The site on this target sets a mixed chemical problem. A helix offers greasy side chains interrupted by polar ones, a tryptophan sits on a neighboring strand, and a loop brings both positive and negative charge, along with a glycine whose backbone is open to hydrogen bonding. A good binder has to bury grease, answer charge and satisfy exposed polar groups, all within one small patch.

The target is the TfoX N-terminal domain-containing protein from Roseivirga. The binder is a nanobody, a single antibody domain that does most of its work here through its third loop, CDR3. Everything below, structures and outcomes alike, comes from computation; nothing has been measured in a laboratory.

Target sequence: MAATPPPEKNLKQFQYAVSLVPEMELKGKNMWYTSMNGNMYTYMGKEGVLGIRLGKEDYSAFRAKYKVGDLKSYGAVMREYVPLPQELFGDEPLLKKYMEMSHTYAKTLPPKPTKK

Starting nanobody sequence: QVQLVESGGGSVQAGGSLRLSCAASGYTSSLNMFGWFRQAPGKEREGVAALFSPRGTTYYADSVKGRFTVSLDNAKNTVYLQMNSLKPEDTALYYCAAALVKISDWGVAYLYLYWGQGTQVTVSA

Backbone model:
């Protein structure tokens, strides 16, 4: 899987969003993401859309509130991920809340090994 | 809002020492990861050393281990690179970089958010 980097503007948005939650660590040689115990839970691909992984109830509520569809990576739907709309980057407390929700959800996932 | 300014570069004979400084200003309390990178003419920028400040964890390229030391003076918001036993192949433009978060792949330049303009180090045989 060859990775095309996201636009620089969006990379800055991602790093800023990650910084709002102290326990997050930015990773990636071919894509930007965060993970915990081998489970990826935030991701940005070449389109520059920040995706966050949420549990079922939060996932459904987010999609209803913001009227967003699926997050895709190379044509495949990324299950449990919601794409963050640009308006959230202008509302730091709300952005922080969603980043924390995703991090909290990731803590509940069973550990799995990473191949890389 | 964050600015990084390198200093301390110059010319030195092989075997000599230099100490580079990187002064950070602006909203520096949120900077948690600092990196030193270098780029020689015709080559790609490469990671030299990095420091994750909350834990004091340091990282070094194999080519500089045992010769270079990265450190942080929190009171001055200044990151240092002590460069001992310098070799002609250390000749490069040295850049300071910083990020708001820990970067697990410490030598990957595009993961760092803030950059200085660089300071030249020239090591003559």

Residues are numbered straight along each chain, not by an antibody scheme. In the starting model, the binder's CDR3 lies across the target's helix and loop. Val101 rests on the target's Val18, Ser19 and Leu26, while Leu111 covers Leu26 and Trp32 and Leu113 sits against Lys12 and Gln15. Lys102 forms a salt bridge with Glu25, Ser104 hydrogen-bonds to the same glutamate, and Asp105 hydrogen-bonds to the backbone of Gly28. Val108 leans on Lys29, and Tyr110 stacks against Trp32. The backbones of Leu100 and Leu111 each hydrogen-bond to Gln15. Each design below changes the best one so far, called the baseline.

## Design 1: Y112A

Engagement of the target by the Y112A variant is predicted to wane, so the starting nanobody remains the baseline. Tyr112 sits in CDR3 and makes only a slight contact with the target's Gln15. Alanine removes the whole aromatic ring, and the model cannot place the new residue reliably. The lost contact is too small to account for the result by itself; the ring may matter more for its bulk within the loop.

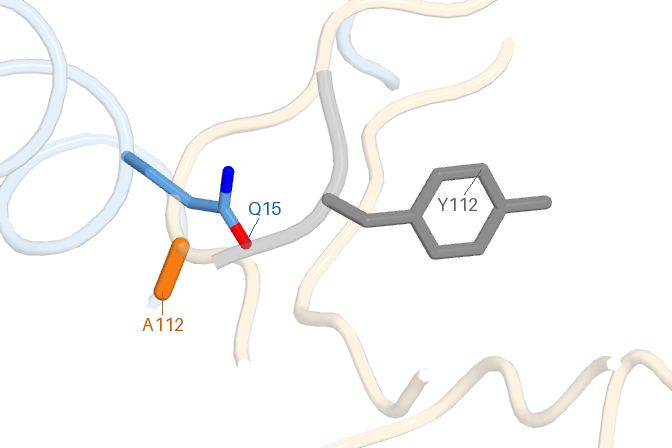
Close-up of Y112A laid onto the earlier design's pose, with the old side chain in gray, the new one in orange and the target's Gln15 in blue. Each close-up shows one of several predicted models, with close polar atoms joined by dashes; some don't hold up in repeat predictions, and the text doesn't count them.

## Design 2: L100F + Y110G

With L100F + Y110G, the overall complex is predicted to be more loosely bound, and the baseline stays put. Both residues are in CDR3. Leu100 holds Gln15 through its backbone, and Tyr110 lies against the target's Trp32. Neither new residue gets a dependable position in the model. Glycine has no side chain to cover Trp32, which may contribute, but the two replacements arrive together and their effects cannot be separated.

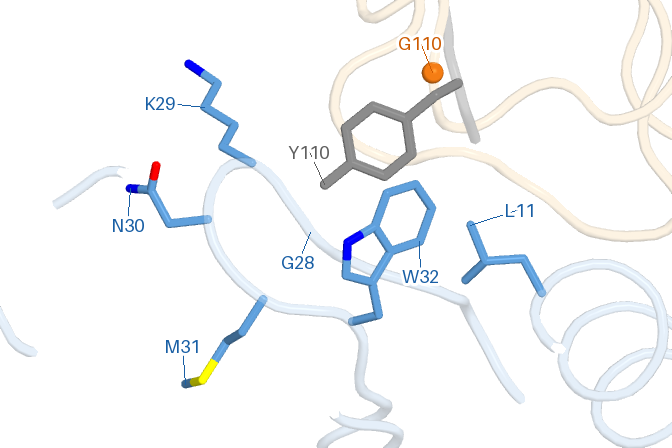
Close-up of Y110G, with the target's Leu11, Gly28, Lys29, Asn30, Met31 and Trp32.

## Design 3: Y110S

Introduced into the baseline, Y110S produces a large predicted gain in binding to the target and becomes the new baseline. The contacts do not explain why. Tyr110 gives up its packing against Trp32, and Ser110 makes only fleeting contact with the target's Leu11 and Lys29. The binder's Asp105 also loses its hydrogen bond to the backbone of Gly28. On paper the interface shrinks, yet the prediction clearly favors it. What can be said is that a small, polar side chain is welcome here and that the tyrosine's stacking is dispensable.

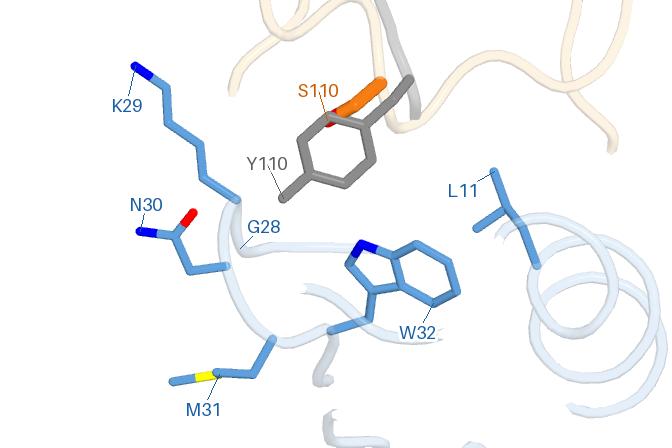
Close-up of Y110S, with the target's Leu11, Gly28, Lys29, Asn30, Met31 and Trp32.

## Design 4: V101W + L111W

Introducing V101W + L111W into the binder raises its predicted affinity for the target, and the pair is carried forward. Trp101 still covers Val18 and Ser19, reaches Pro22, and adds a side-chain hydrogen bond to the backbone of Met24, though it gives up Val101's contacts with Gln15 and Leu26. Trp111 spreads much further than Leu111 did: it covers Leu11, Phe14, Gln15, Leu26, Lys27 and Trp32, and its side chain hydrogen-bonds to the backbone of Gly28. Its own backbone keeps the bond to Gln15. Asp105 also regains its bond to Gly28 and now touches Lys29. Tryptophan's broad surface, which can also hydrogen-bond, probably suits this mixed patch, although the share owed to each replacement is unknown.

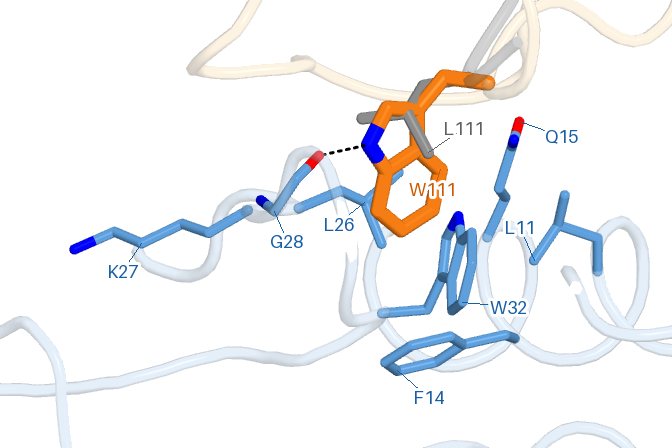
Close-up of L111W, with the target's Leu11, Phe14, Gln15, Leu26, Lys27, Gly28 and Trp32.

## Design 5: L100K + L113P

Engagement of the target by the L100K + L113P variant is predicted to wane severely, and the baseline is unchanged. In that baseline, Leu100 packs against the target's Gln15 and Tyr16 as well as bonding to Gln15 through its backbone, and Leu113 covers Leu11, Lys12 and Gln15. The model finds no trustworthy placement for either new residue. A likely factor is the loss of two well-fitted greasy side chains, one to a charged residue and one to a rigid proline.

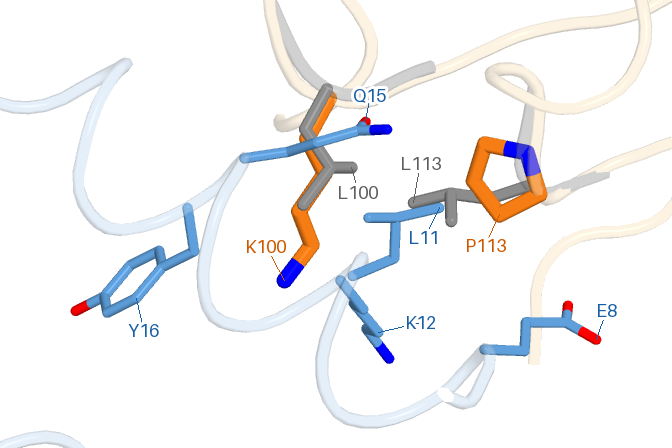
Close-up of L100K and L113P laid onto the earlier design's pose, with the target's Glu8, Leu11, Lys12, Gln15 and Tyr16.

## Design 6: A99L + W101N

With A99L + W101N, the overall complex is predicted to be far more loosely bound, so the baseline stands. Ala99 has only a glancing contact with the target's Gln15. Trp101 does much more, covering Val18, Ser19 and Pro22 and bonding to the backbone of Met24. Asparagine is polar but lacks the aromatic surface, which plausibly hurts. The larger leucine at 99 could also play a part, and with both residues poorly resolved the model does not say which matters more.

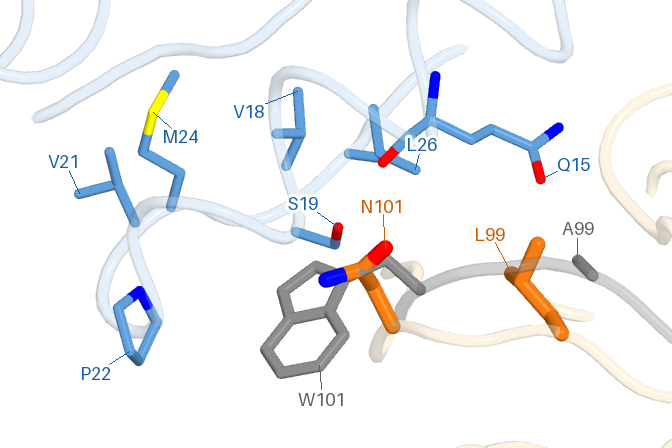
Close-up of A99L and W101N, with the target's Gln15, Val18, Ser19, Val21, Pro22, Met24 and Leu26.

## Design 7: D105W

Introduced into the baseline, D105W produces a large predicted loss in binding to the target and is not kept. Asp105 is a compact acid whose side chain hydrogen-bonds to the backbone of Gly28 and rests against Lys29. Tryptophan is far bulkier and carries no charge, and its position cannot be modelled with confidence. Size is the simplest suspect: the loop may have no room for so large a ring at this point.

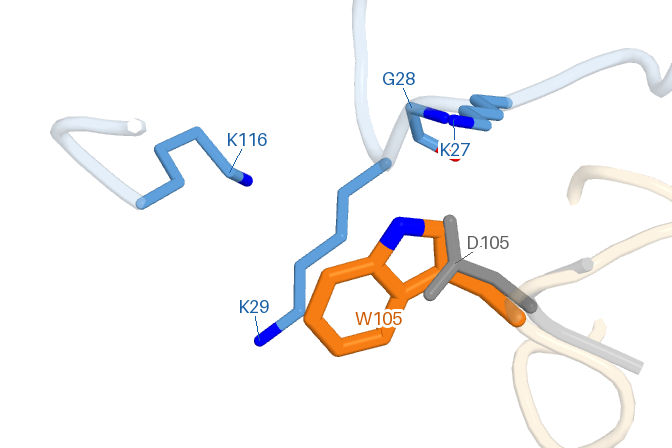
Close-up of D105W, with the target's Lys27, Gly28, Lys29 and Lys116.

## Design 8: K102Y + L113Y

Introducing K102Y + L113Y into the binder greatly lowers its predicted affinity for the target, and the baseline holds. Lys102 pairs its positive charge with the target's Glu25, and its backbone bonds to the backbone of Leu26. Leu113 packs against Leu11, Lys12 and Gln15. Tyrosine cannot replace the salt bridge, a reasonable part of the explanation, but the change at 113 came along with it. Neither tyrosine is placed reliably.

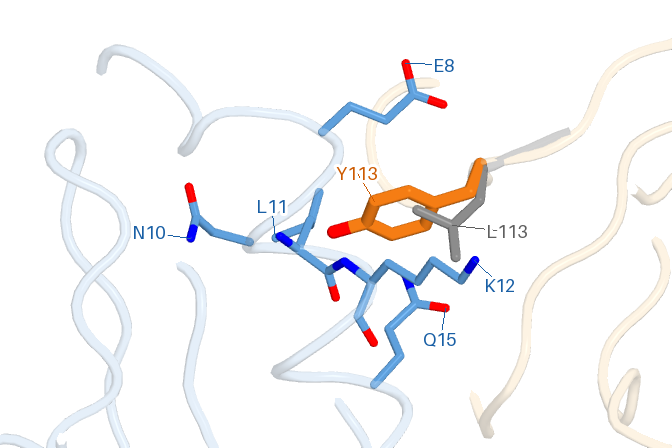
Close-up of L113Y laid onto the earlier design's pose, with the target's Glu8, Asn10, Leu11, Lys12 and Gln15.

## Design 9: M33F + V108Q

Engagement of the target by the M33F + V108Q variant is predicted to intensify strongly, and it becomes the new baseline. Residue 33 is in CDR1 and has no lasting contact with the target before or after. Val108, in CDR3, merely leans on Lys29; Gln108 keeps that contact and adds a side-chain hydrogen bond to the backbone of Gly28. Trp111 now touches Gly28 as well, while Asp105 loses its contacts with Gly28 and Lys29. A polar side chain able to reach exposed backbone probably helps, but M33F may contribute indirectly, and no design separates the two.

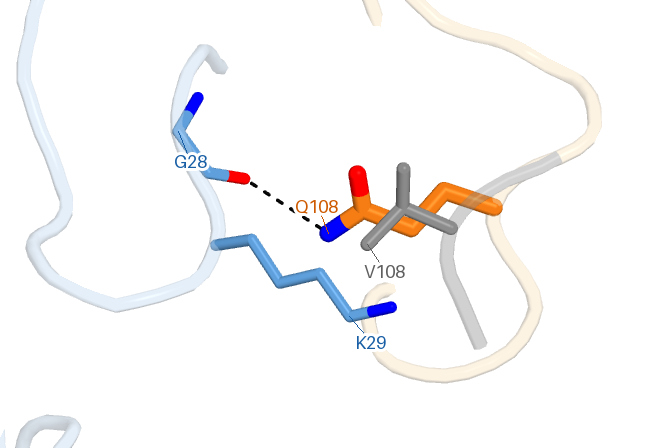
Close-up of V108Q, with the target's Gly28 and Lys29.

## Design 10: S104T + L113S

With S104T + L113S, the overall complex is predicted to be much more loosely bound, and the baseline is retained. Ser104 hydrogen-bonds to the target's Glu25, packs on Lys27 and bonds backbone to backbone with Leu26. Threonine keeps the hydroxyl but adds a methyl group. Leu113 covers Leu11, Lys12 and Gln15, a greasy surface that serine largely gives up. That second loss looks like the plainer reason, though the model resolves neither new residue well.

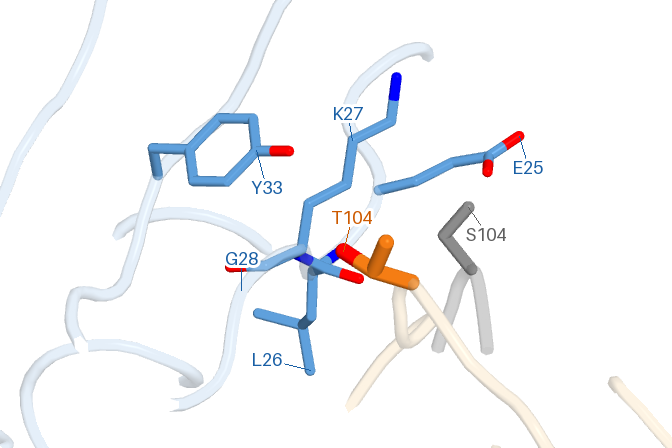
Close-up of S104T laid onto the earlier design's pose, with the target's Glu25, Leu26, Lys27, Gly28 and Tyr33.

## Design 11: L100I + Y114T

Introduced into the baseline, L100I + Y114T produces a large predicted loss in binding to the target, and neither replacement is carried forward. Leu100 packs on Gln15 and Tyr16, with its backbone also bonded to Gln15; Tyr114 only grazes Lys12. Isoleucine is as greasy as leucine but branches closer to the backbone, so shape may count at position 100. The loss of tyrosine's ring at 114 is an alternative, and both new residues have uncertain positions.

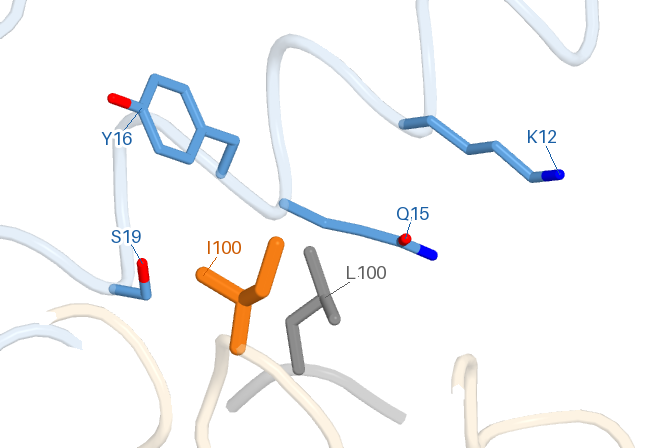
Close-up of L100I, with the target's Lys12, Gln15, Tyr16 and Ser19.

## Design 12: L113F

Introducing L113F into the binder greatly lowers its predicted affinity for the target, leaving the baseline in place. This replacement stands alone, so the result belongs to position 113. Leu113 sits on Leu11, Lys12 and Gln15. Phenylalanine is also greasy, but larger and flat, and the model cannot settle it. The space here is probably sized for leucine, so grease alone is not enough.

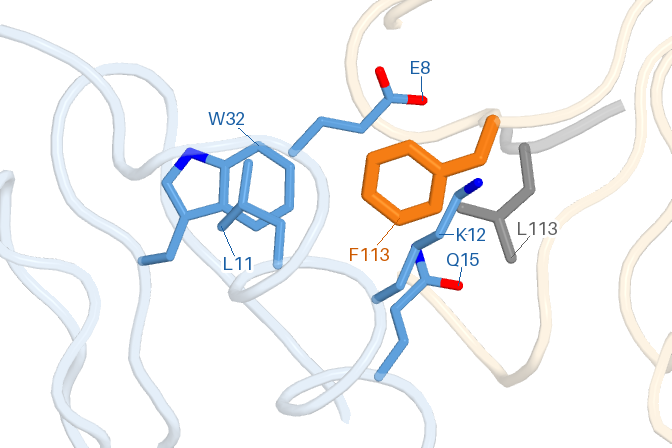
Close-up of L113F, with the target's Glu8, Leu11, Lys12, Gln15 and Trp32.

## Design 13: W101F + L113D

Engagement of the target by the W101F + L113D variant is predicted to wane severely, and the baseline persists. Trp101 covers Val18, Ser19 and Pro22 and hydrogen-bonds to the backbone of Met24. Phenylalanine keeps an aromatic ring but cannot make that side-chain bond. At 113, aspartate replaces a greasy contact with a charged one; Lys12 is nearby, yet the opposite charge evidently does not rescue the design. Neither residue is confidently placed, and the blame cannot be divided.

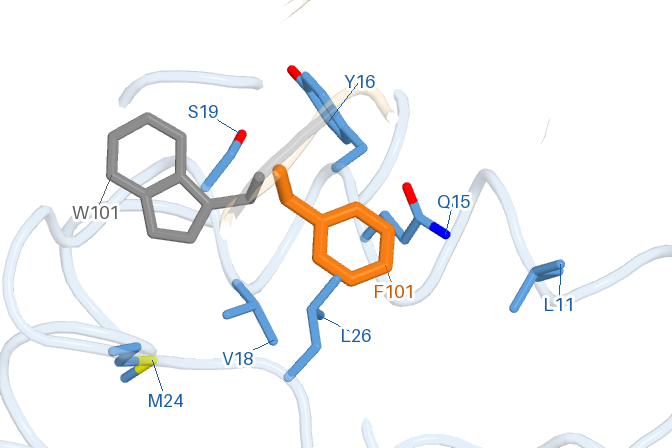
Close-up of W101F laid onto the earlier design's pose, with the target's Leu11, Gln15, Tyr16, Val18, Ser19, Met24 and Leu26.

## Design 14: L100V

With L100V, the overall complex is predicted to be far more loosely bound, and the baseline does not move. Here position 100 is tested alone. Leu100 packs on the target's Gln15 and Tyr16 while its backbone bonds to Gln15. Valine is still greasy but shorter, and it may not fill the same space. The model offers no reliable view of its new contacts.

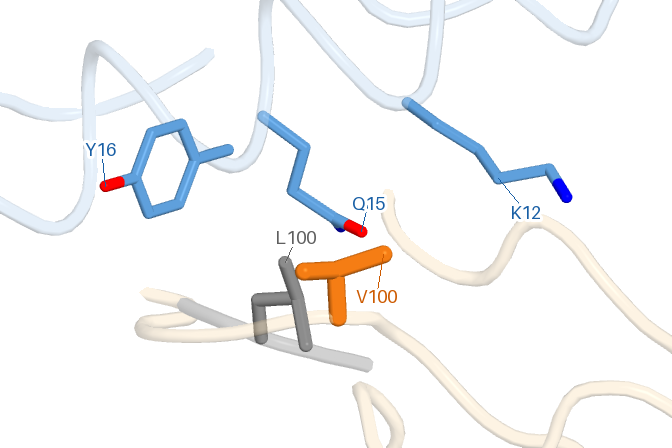
Close-up of L100V, with the target's Lys12, Gln15 and Tyr16.

## Design 15: Y114K

Introduced into the baseline, Y114K produces a predicted loss in binding to the target, and Tyr114 is retained. The tyrosine makes slight contact with Lys12; the new lysine makes none that lasts, perhaps because two positive charges repel. Elsewhere the interface reshuffles. Ile103 gains packing on Leu26, and Asp105 recovers its bond to the Gly28 backbone and packs on that glycine. In exchange, Gln108 loses its own bond to Gly28 and Trp111 loses its contact there.

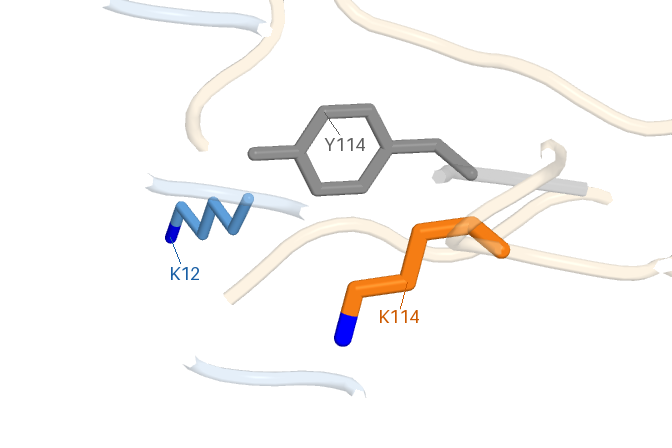
Close-up of Y114K, with the target's Lys12.

## Design 16: L100R + W111L

Introducing L100R + W111L into the binder greatly lowers its predicted affinity for the target, and the baseline is kept. Trp111 is the broadest contact in the interface, spanning Leu11, Phe14, Gln15, Leu26, Lys27, Gly28 and Trp32, with a side-chain bond to the Gly28 backbone. Leucine covers less and cannot make that bond. Arginine also puts charge where Leu100 packs on Gln15 and Tyr16. Either change could be costly, and the model places neither with confidence.

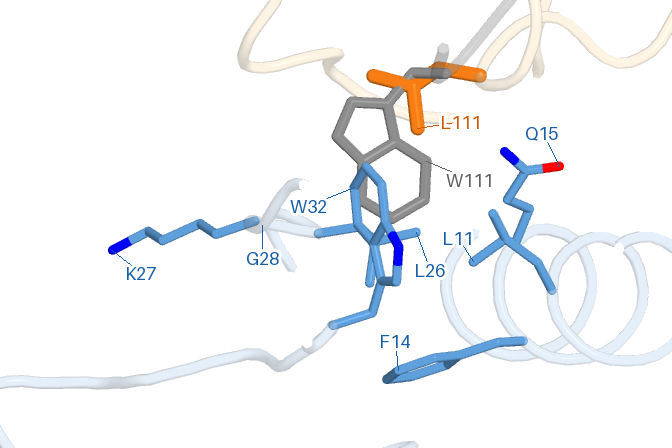
Close-up of W111L, with the target's Leu11, Phe14, Gln15, Leu26, Lys27, Gly28 and Trp32.

## Design 17: L100F + W111H

Engagement of the target by the L100F + W111H variant is predicted to wane severely, and the baseline stays as it was. Histidine is aromatic and can hydrogen-bond, but it is much smaller than tryptophan and probably cannot cover the same stretch from Leu11 to Trp32. Phenylalanine at 100 replaces the leucine that packs on Gln15 and Tyr16, so it may share responsibility. Both placements are unreliable.

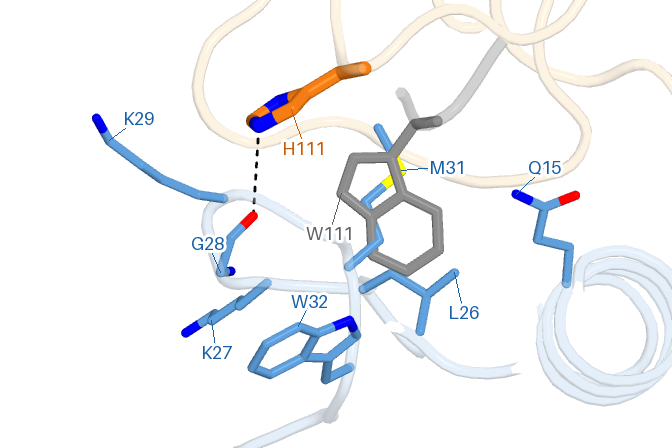
Close-up of W111H, with the target's Gln15, Leu26, Lys27, Gly28, Lys29, Met31 and Trp32.

## The best design and what this target wants

The best design overall is the one that combines Y110S, V101W, L111W, M33F and V108Q. Its predicted binding is far stronger than that of the starting nanobody.

Final nanobody sequence: QVQLVESGGGSVQAGGSLRLSCAASGYTSSLNFFGWFRQAPGKEREGVAALFSPRGTTYYADSVKGRFTVSLDNAKNTVYLQMNSLKPEDTALYYCAAALWKISDWGQASWYLYWGQGTQVTVSA

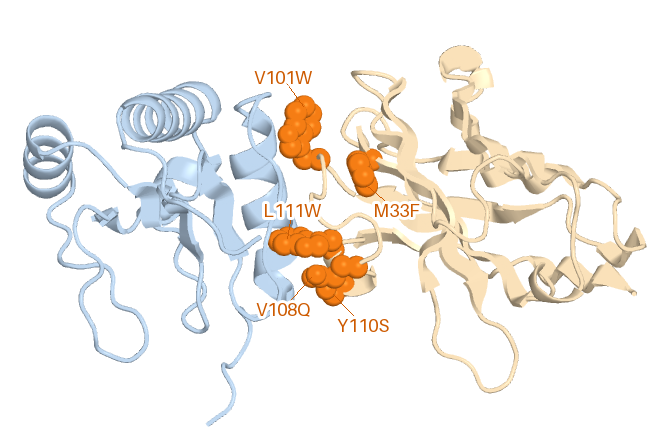
The whole final complex, with the target in pale blue, the binder in pale orange and the side chains that differ from the start as orange spheres.

The predictions favor a CDR3 that meets the target's helix with closely fitted grease. Leucine at 100 and 113 is the clearest case: valine at 100 and phenylalanine at 113 each cost a great deal on their own, and every other residue tried at either position appears in a losing design. Being greasy is not sufficient; size and shape seem to matter too.

Positions 101 and 111 favor tryptophan, which pairs a wide aromatic surface with a hydrogen bond to loop backbone, at Met24 and Gly28 respectively. The two arrived together, and the later losses at each came with a second change, so their separate worth remains open.

On the charged loop, Lys102 answers Glu25, and Ser104 bonds to the same residue. Keeping both is sensible, though each was tested only alongside a change at 113. Glutamine at 108 offers a bond to the Gly28 backbone, with the caveat that it came with M33F.

Position 110 favors a small, polar serine over tyrosine, for reasons the contacts do not reveal; glycine appeared only in a losing pair. Position 105 should not take a tryptophan, even though Asp105's own contacts come and go among the better designs. Tyrosines 112 and 114 touch the target only lightly, yet alanine at 112 and lysine at 114 each weaken predicted binding, so both are best left alone.